Researcher: The surface this minibinder covers, on a collagen-like protein from Methylobacterium, is mostly strands, with some helix and loop alongside.

The target is: PRGDAGLTGATGQRGATGDRGERGEPGPVGPALDGLMRQDVLCRRDEILIGAYCQGYAVLPSVTITDGIATVGCMDLQSKPAKNARPVATCLKKP

The starting binder is: QEPVFKDPEFKKKLRKLYRKAIEKHLPNAADLITEVFFKSLKKNSKDAPGEEVIQQAKGMIATSYLMSKQQPELFKALQ

In silico complex, binder last:
Amino acid sequence: PRGDAGLTGATGQRGATGDRGERGEPGPVGPALDGLMRQDVLCRRDEILIGAYCQGYAVLPSVTITDGIATVGCMDLQSKPAKNARPVATCLKKP
Amino acid sequence: QEPVFKDPEFKKKLRKLYRKAIEKHLPNAADLITEVFFKSLKKNSKDAPGEEVIQQAKGMIATSYLMSKQQPELFKALQ
């Protein structure tokens, strides 16, 4: 009963595809994660914005998506732009 | 003034915060996203006080949840 990865129960039919990759684990992305983590105010169309934050005192991130491009801004506690805060977007390339 | 990323208790707390929140909307990618988020803060906020790092982590969690709702097909492709 061990090793019942979600592949047998969740996917149903998978005889047509190879047994590539293990679910729930990143593939060979250990060192590559450091190379895929971009510090910018936006993510590109071939990237996924997976999270964002702001460096600064009492600031919160905001995200705007226009034409598939996610842009990060920083807002103070009164929801006004905080110009002395630095936004950081975490962007990963799409598989 | 002690660097929070040298404190094993803080690192454990931060990873637990990420994993608990992310697995609710991305259960199969929670470990991956947790490590990505952890490494981003460790690199960019290593000199910040712990309260500021926690606030930043909550921002990452909130924006991750928002993006998973707005673009669910992309987030499911990560798994």

Modeller: Binder helices 2 and 3 make most of the contact, helped by helix 4. All structures and binding effects here are inferred by computation, and none is measured.

Researcher: The first trial pairs N28Q with K43Y. In binder helix 2, N28 has no regular target partner and K43 grazes target Q39. What happens?

Modeller: Predicted affinity decreases sharply, and the binder cannot be placed reliably. A bulky tyrosine might crowd the interface, but neither mutation is isolated.

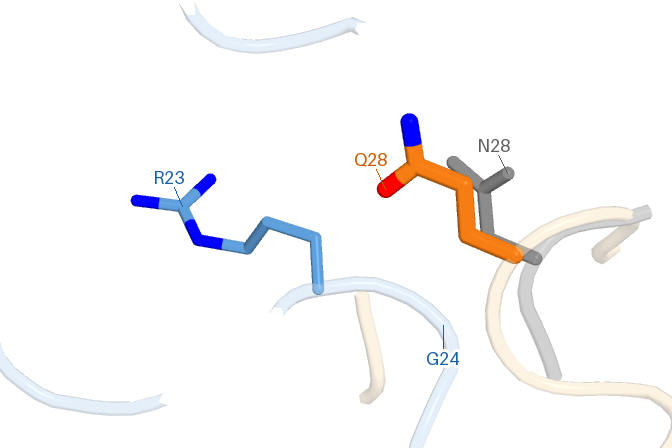
N28Q near target R23 and G24, with the old side chain gray, the new one orange and target residues blue. Dashes in these pictures mark polar contacts in a single prediction; the text follows the consensus of the predictions, so the two can differ.

Researcher: And K39R with N44Y, also in helix 2? K39 forms a salt bridge with target D34, while N44 hydrogen-bonds to target Q39, Y53 and Q55.

Modeller: That is a poorer predicted binder. It repositions, and the arginine leaves D34 for target E25. The tyrosine keeps the backbone bond to Q55 but not the bonds to Q39 and Y53. Either polar loss could be responsible.

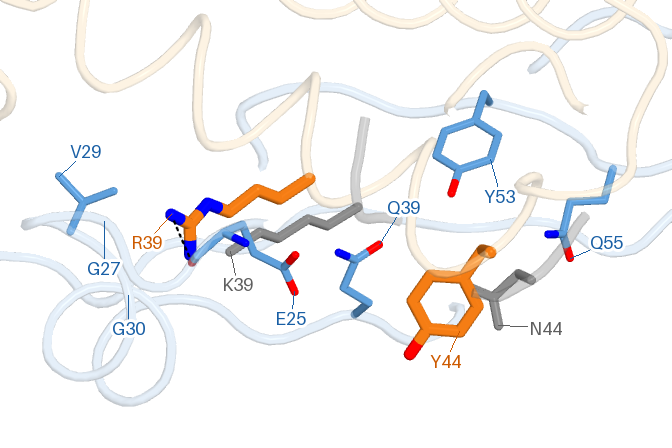
K39R and N44Y with target E25, Q39, Y53 and Q55.

Researcher: What about N44S alone, at that same hydrogen-bonding position?

Modeller: Predicted affinity is essentially unchanged. Serine still bonds to target Q39, Y53 and Q55, so a smaller polar group seems sufficient.

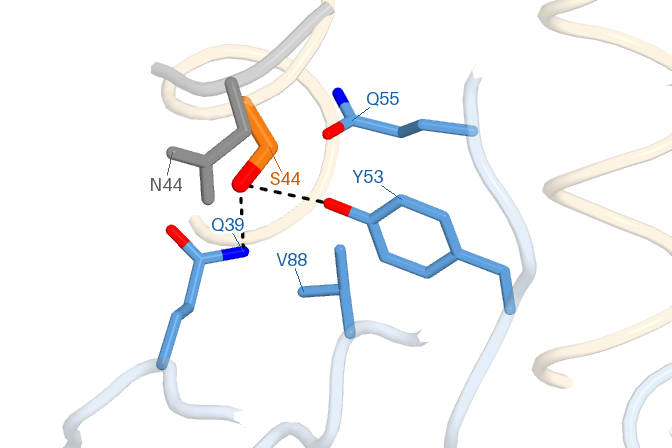
N44S with target Q39, Y53 and Q55.

Researcher: Take F37L with M60K. Binder F37, in helix 2, rests on target I50 and G51. M60, in helix 3, lies against target Y53 and shares a backbone bond with A52.

Modeller: The pair gives a far poorer predicted binder, with no dependable placement. Burying lysine's charge against these strands could be costly, though the leucine may contribute.

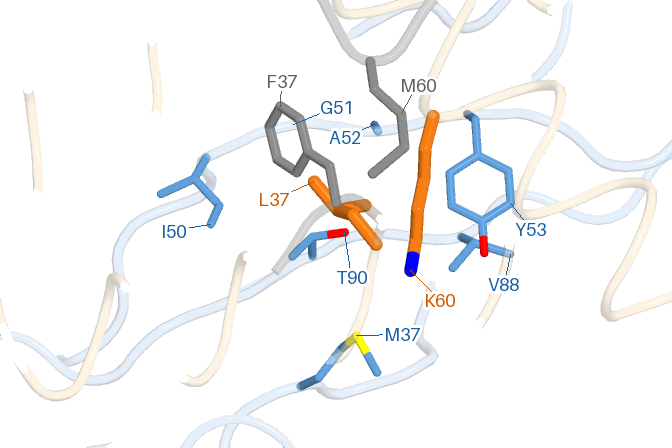
F37L and M60K near target I50, G51, A52 and Y53.

Researcher: How does F37M fare with G50A? F37 covers target I50 and G51, and binder G50, in helix 3, makes no lasting contact.

Modeller: Predicted affinity increases, so this becomes the baseline. The methionine keeps I50, the alanine stays off the target, and the binder resettles. Binder V36, K39 and S40 gain target L92, M37 and T90, respectively. Flexible methionine may ease the fit, or alanine may steady the helix.

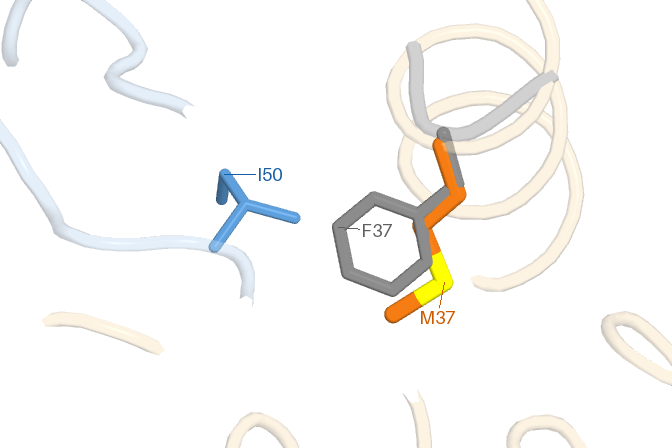
F37M beside target I50.

Researcher: Now Q56F, in binder helix 3, where the glutamine leans on target Y53?

Modeller: It is a much poorer predicted binder. The phenylalanine touches Y53 and also target Q55, so the contacts don't explain the drop. A rigid, nonpolar ring may suit this polar edge badly.

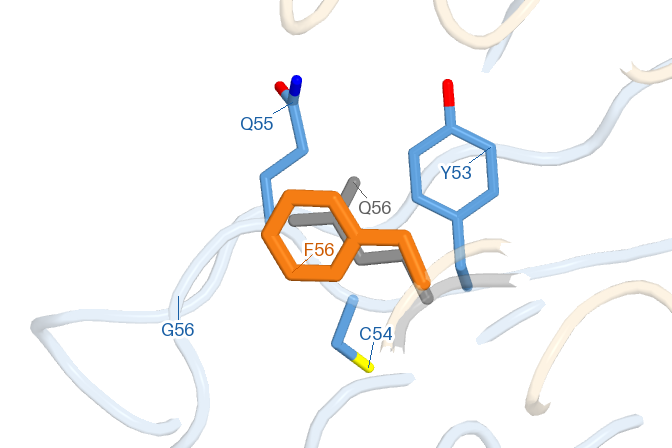
Q56F with target Y53 and Q55.

Researcher: And L32F? That helix 2 leucine only brushes target P28, L33 and L92.

Modeller: There is no appreciable change in predicted affinity. The ring settles against L33 and L92, but the binder moves and its V36 loses L92, perhaps trading one hydrophobic contact for another.

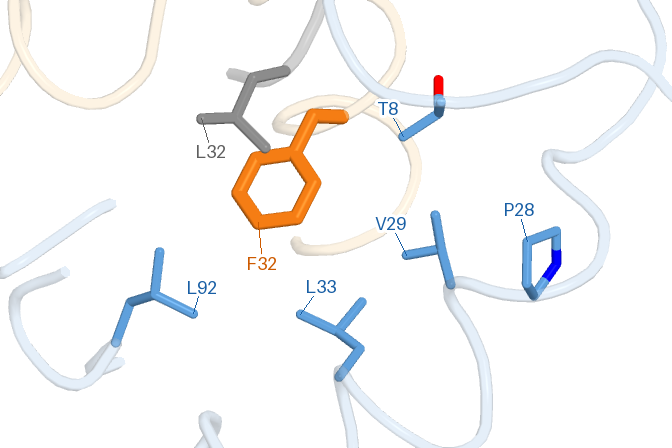
L32F with target P28, L33 and L92.

Researcher: What does S64N do? This helix 3 serine hydrogen-bonds to the backbone of target I50.

Modeller: It makes a better predicted binder and joins F37M and G50A in the baseline. Asparagine keeps the bond, the binder adjusts its position, and its L78 reaches target P95. The longer side chain may meet the strand at a more comfortable spacing.

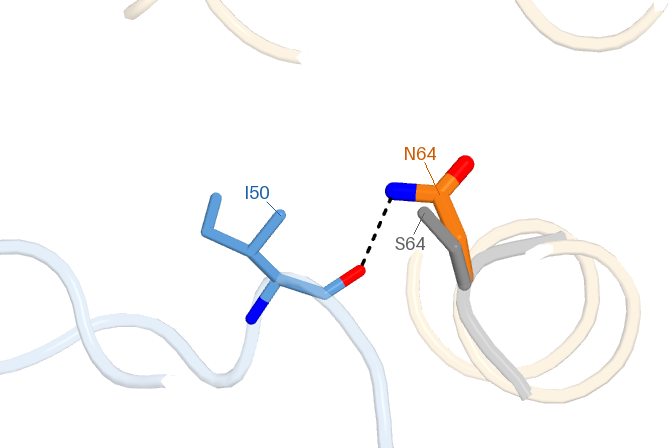
S64N beside target I50.

Researcher: Suppose the mutation is Q56V, replacing the glutamine against target Y53.

Modeller: Predicted affinity decreases steeply, and no trustworthy complex emerges. Valine is branched next to the backbone, which helices tend to disfavor. Like phenylalanine, it also removes a flexible polar side chain, a possible common cause.

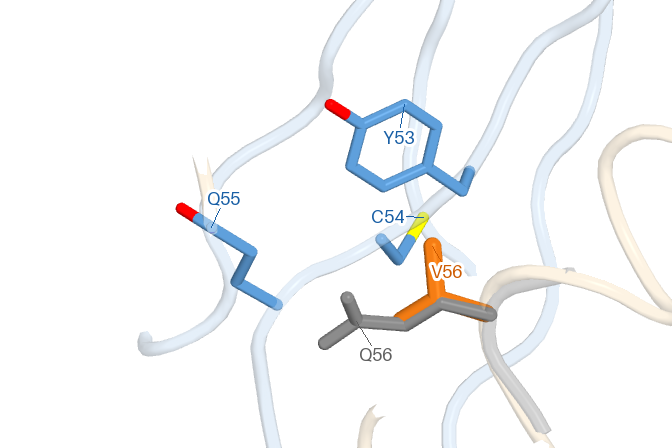
Q56V near target Y53, C54 and Q55.

Researcher: How about L17A with S45R? L17, in binder helix 1, has no consistent target contact. S45, in the loop after helix 2, hydrogen-bonds to target Q55.

Modeller: Together they yield a far poorer predicted binder. Arginine lies against target Y53 and Q55 without that bond, and the displaced binder loses its S40 side-chain bond to Y53 and its L78 contact with P95. The alanine stays off the target but might loosen the binder's fold, so the cause is unresolved.

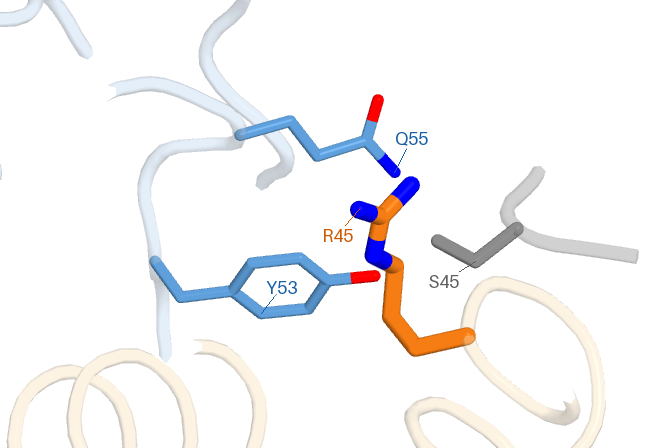
S45R with target Y53 and Q55.

Researcher: And M67V, where the helix 3 methionine spans target L49 and I65?

Modeller: Predicted affinity holds about level. The shorter valine keeps only I65, suggesting that side-chain packing against L49 is dispensable.

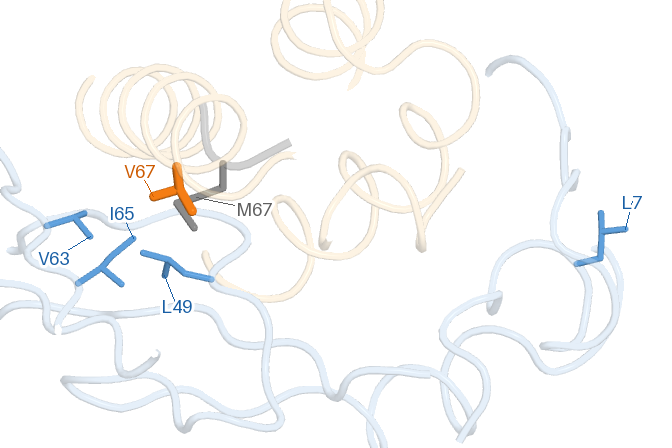
M67V with target L49, V63 and I65.

Researcher: What of L41I? The leucine, in helix 2, sits against target Y53.

Modeller: The variant is a comparable predicted binder. Isoleucine still meets Y53, probably because it offers a similar hydrophobic bulk. Binder N44 gains a hydrogen bond to target R86, without evident benefit.

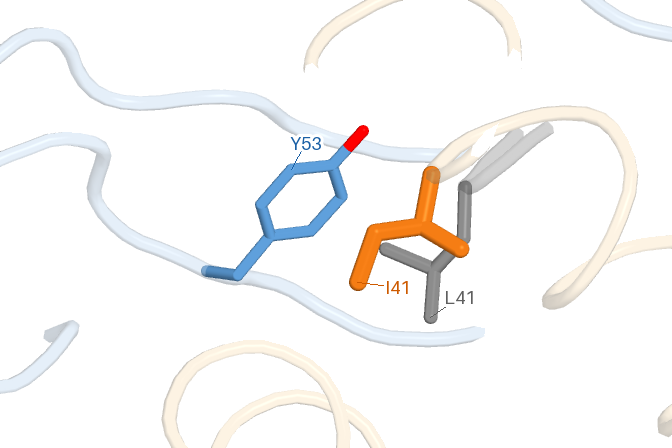
L41I beside target Y53.

Researcher: Consider G59S with M67N, both in helix 3. G59 skims target A52 and P61, and M67 contacts target L49 and I65.

Modeller: Predicted affinity hardly moves. Serine fits against target Y53 and P61, while asparagine swaps hydrophobic packing for a hydrogen bond to the L49 backbone. Position 67 looks tolerant, although the serine could be compensating.

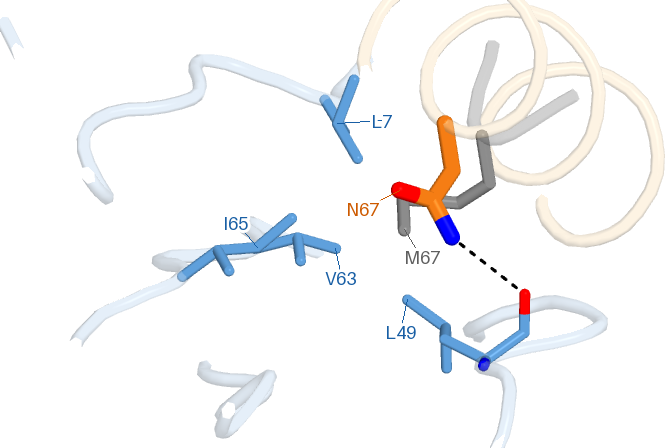
M67N with target L49, V63 and I65.

Researcher: What happens with Q56R, again at the glutamine beside target Y53?

Modeller: Predicted affinity stays about the same. Arginine touches target Y53 and Q55, as phenylalanine did, but is long, flexible and polar like glutamine, which may be what counts. Binder S40 and S45 lose their side-chain bonds to Y53 and Q55, so those appear individually expendable.

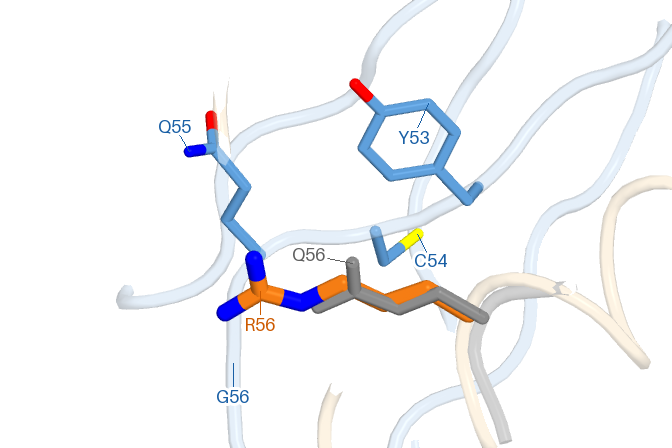
Q56R with target Y53 and Q55.

Researcher: And L66K with F75Y? L66, in helix 3, touches target L7, and F75, in helix 4, rests on target I48.

Modeller: Predicted affinity decreases greatly. The binder moves and the lysine loses L7, while the tyrosine keeps I48 and adds a hydrogen bond to the target L49 backbone. Both mutations make hydrophobic contact sites more polar, and either could be at fault.

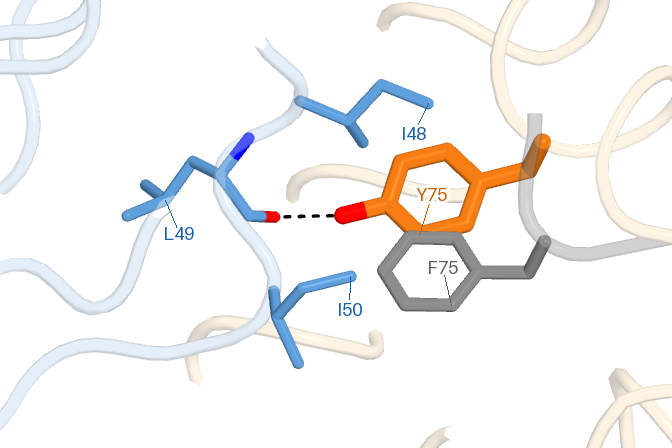
F75Y with target I48, L49 and I50.

Researcher: How do N28Q and V36A do together? In helix 2, N28 is clear of the target, and V36 nestles among target L33, M37 and I50.

Modeller: The result is neither a better nor a poorer predicted binder. Glutamine remains unengaged. Alanine loses I50, but binder F75 picks it up, perhaps making up the difference. Tolerating N28Q here casts suspicion on K43Y in the first trial, though the baseline has since changed.

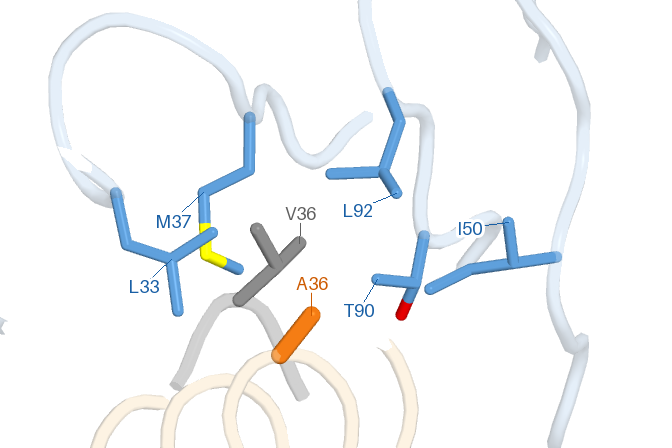
V36A with target L33, M37 and I50.

Researcher: What about Q71E? The glutamine, in the loop after helix 3, only grazes target I65.

Modeller: Predicted affinity is much as before. The binder shifts, yet glutamate has the same glancing contact, probably leaving its charge in solvent.

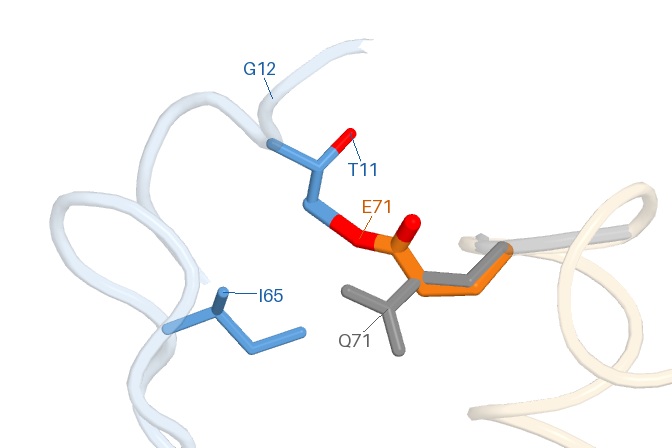
Q71E near target T11, G12 and I65.

Researcher: And A21P with Q56F? A21, in helix 1, doesn't engage the target, and Q56 lies against target Y53.

Modeller: That is a much poorer predicted binder, whose placement is uncertain. Q56F was already damaging alone, and proline may also disrupt the helix.

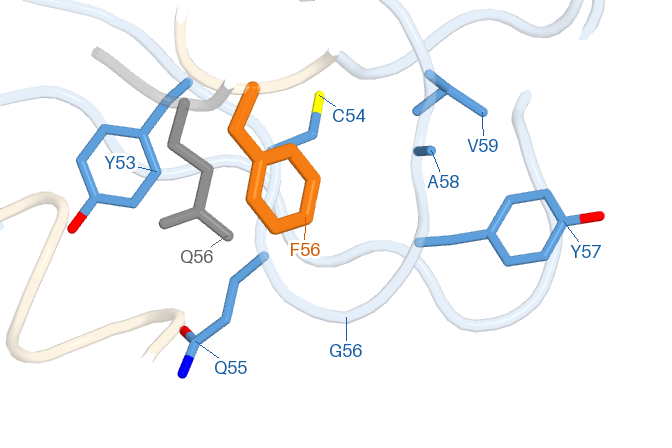
Q56F near target Y53, Q55 and G56.

Researcher: Which design comes out best?

Modeller: The baseline carrying F37M, G50A and S64N. It is a far better predicted binder than the start, with a confidently modelled interface.

Its sequence is: QEPVFKDPEFKKKLRKLYRKAIEKHLPNAADLITEVMFKSLKKNSKDAPAEEVIQQAKGMIATNYLMSKQQPELFKALQ

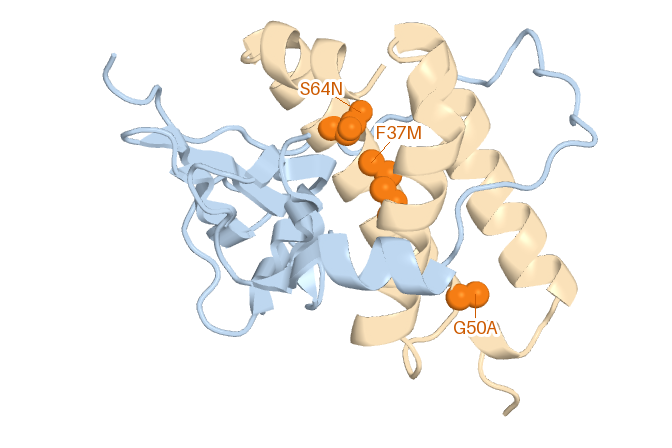
The final complex, with the target pale blue, the binder pale orange and side chains that differ from the start as orange spheres.

Researcher: So what does this target want from a binder?

Modeller: The predictions favor hydrophobic cover for the target's strands, with binder M37 on I50, L41 and M60 on Y53, and L74, F75 and L78 on I48. Polar groups complete the fit. Binder T63 and N64 bond to the target backbone at A52 and I50, with asparagine preferred over serine at 64. Binder S40 and a small polar residue at 44 engage target Q39 and Y53, and K39 pairs with D34. Binder position 56 favors a long, flexible polar side chain, while 32, 67 and 71 allow some variety.

The predictions argue against phenylalanine or valine at 56. They also suggest caution with lysine at 60 or 66, tyrosine at 43, 44 or 75, arginine at 39 or 45, and changes that may weaken helix 1, though these appear only in paired mutations.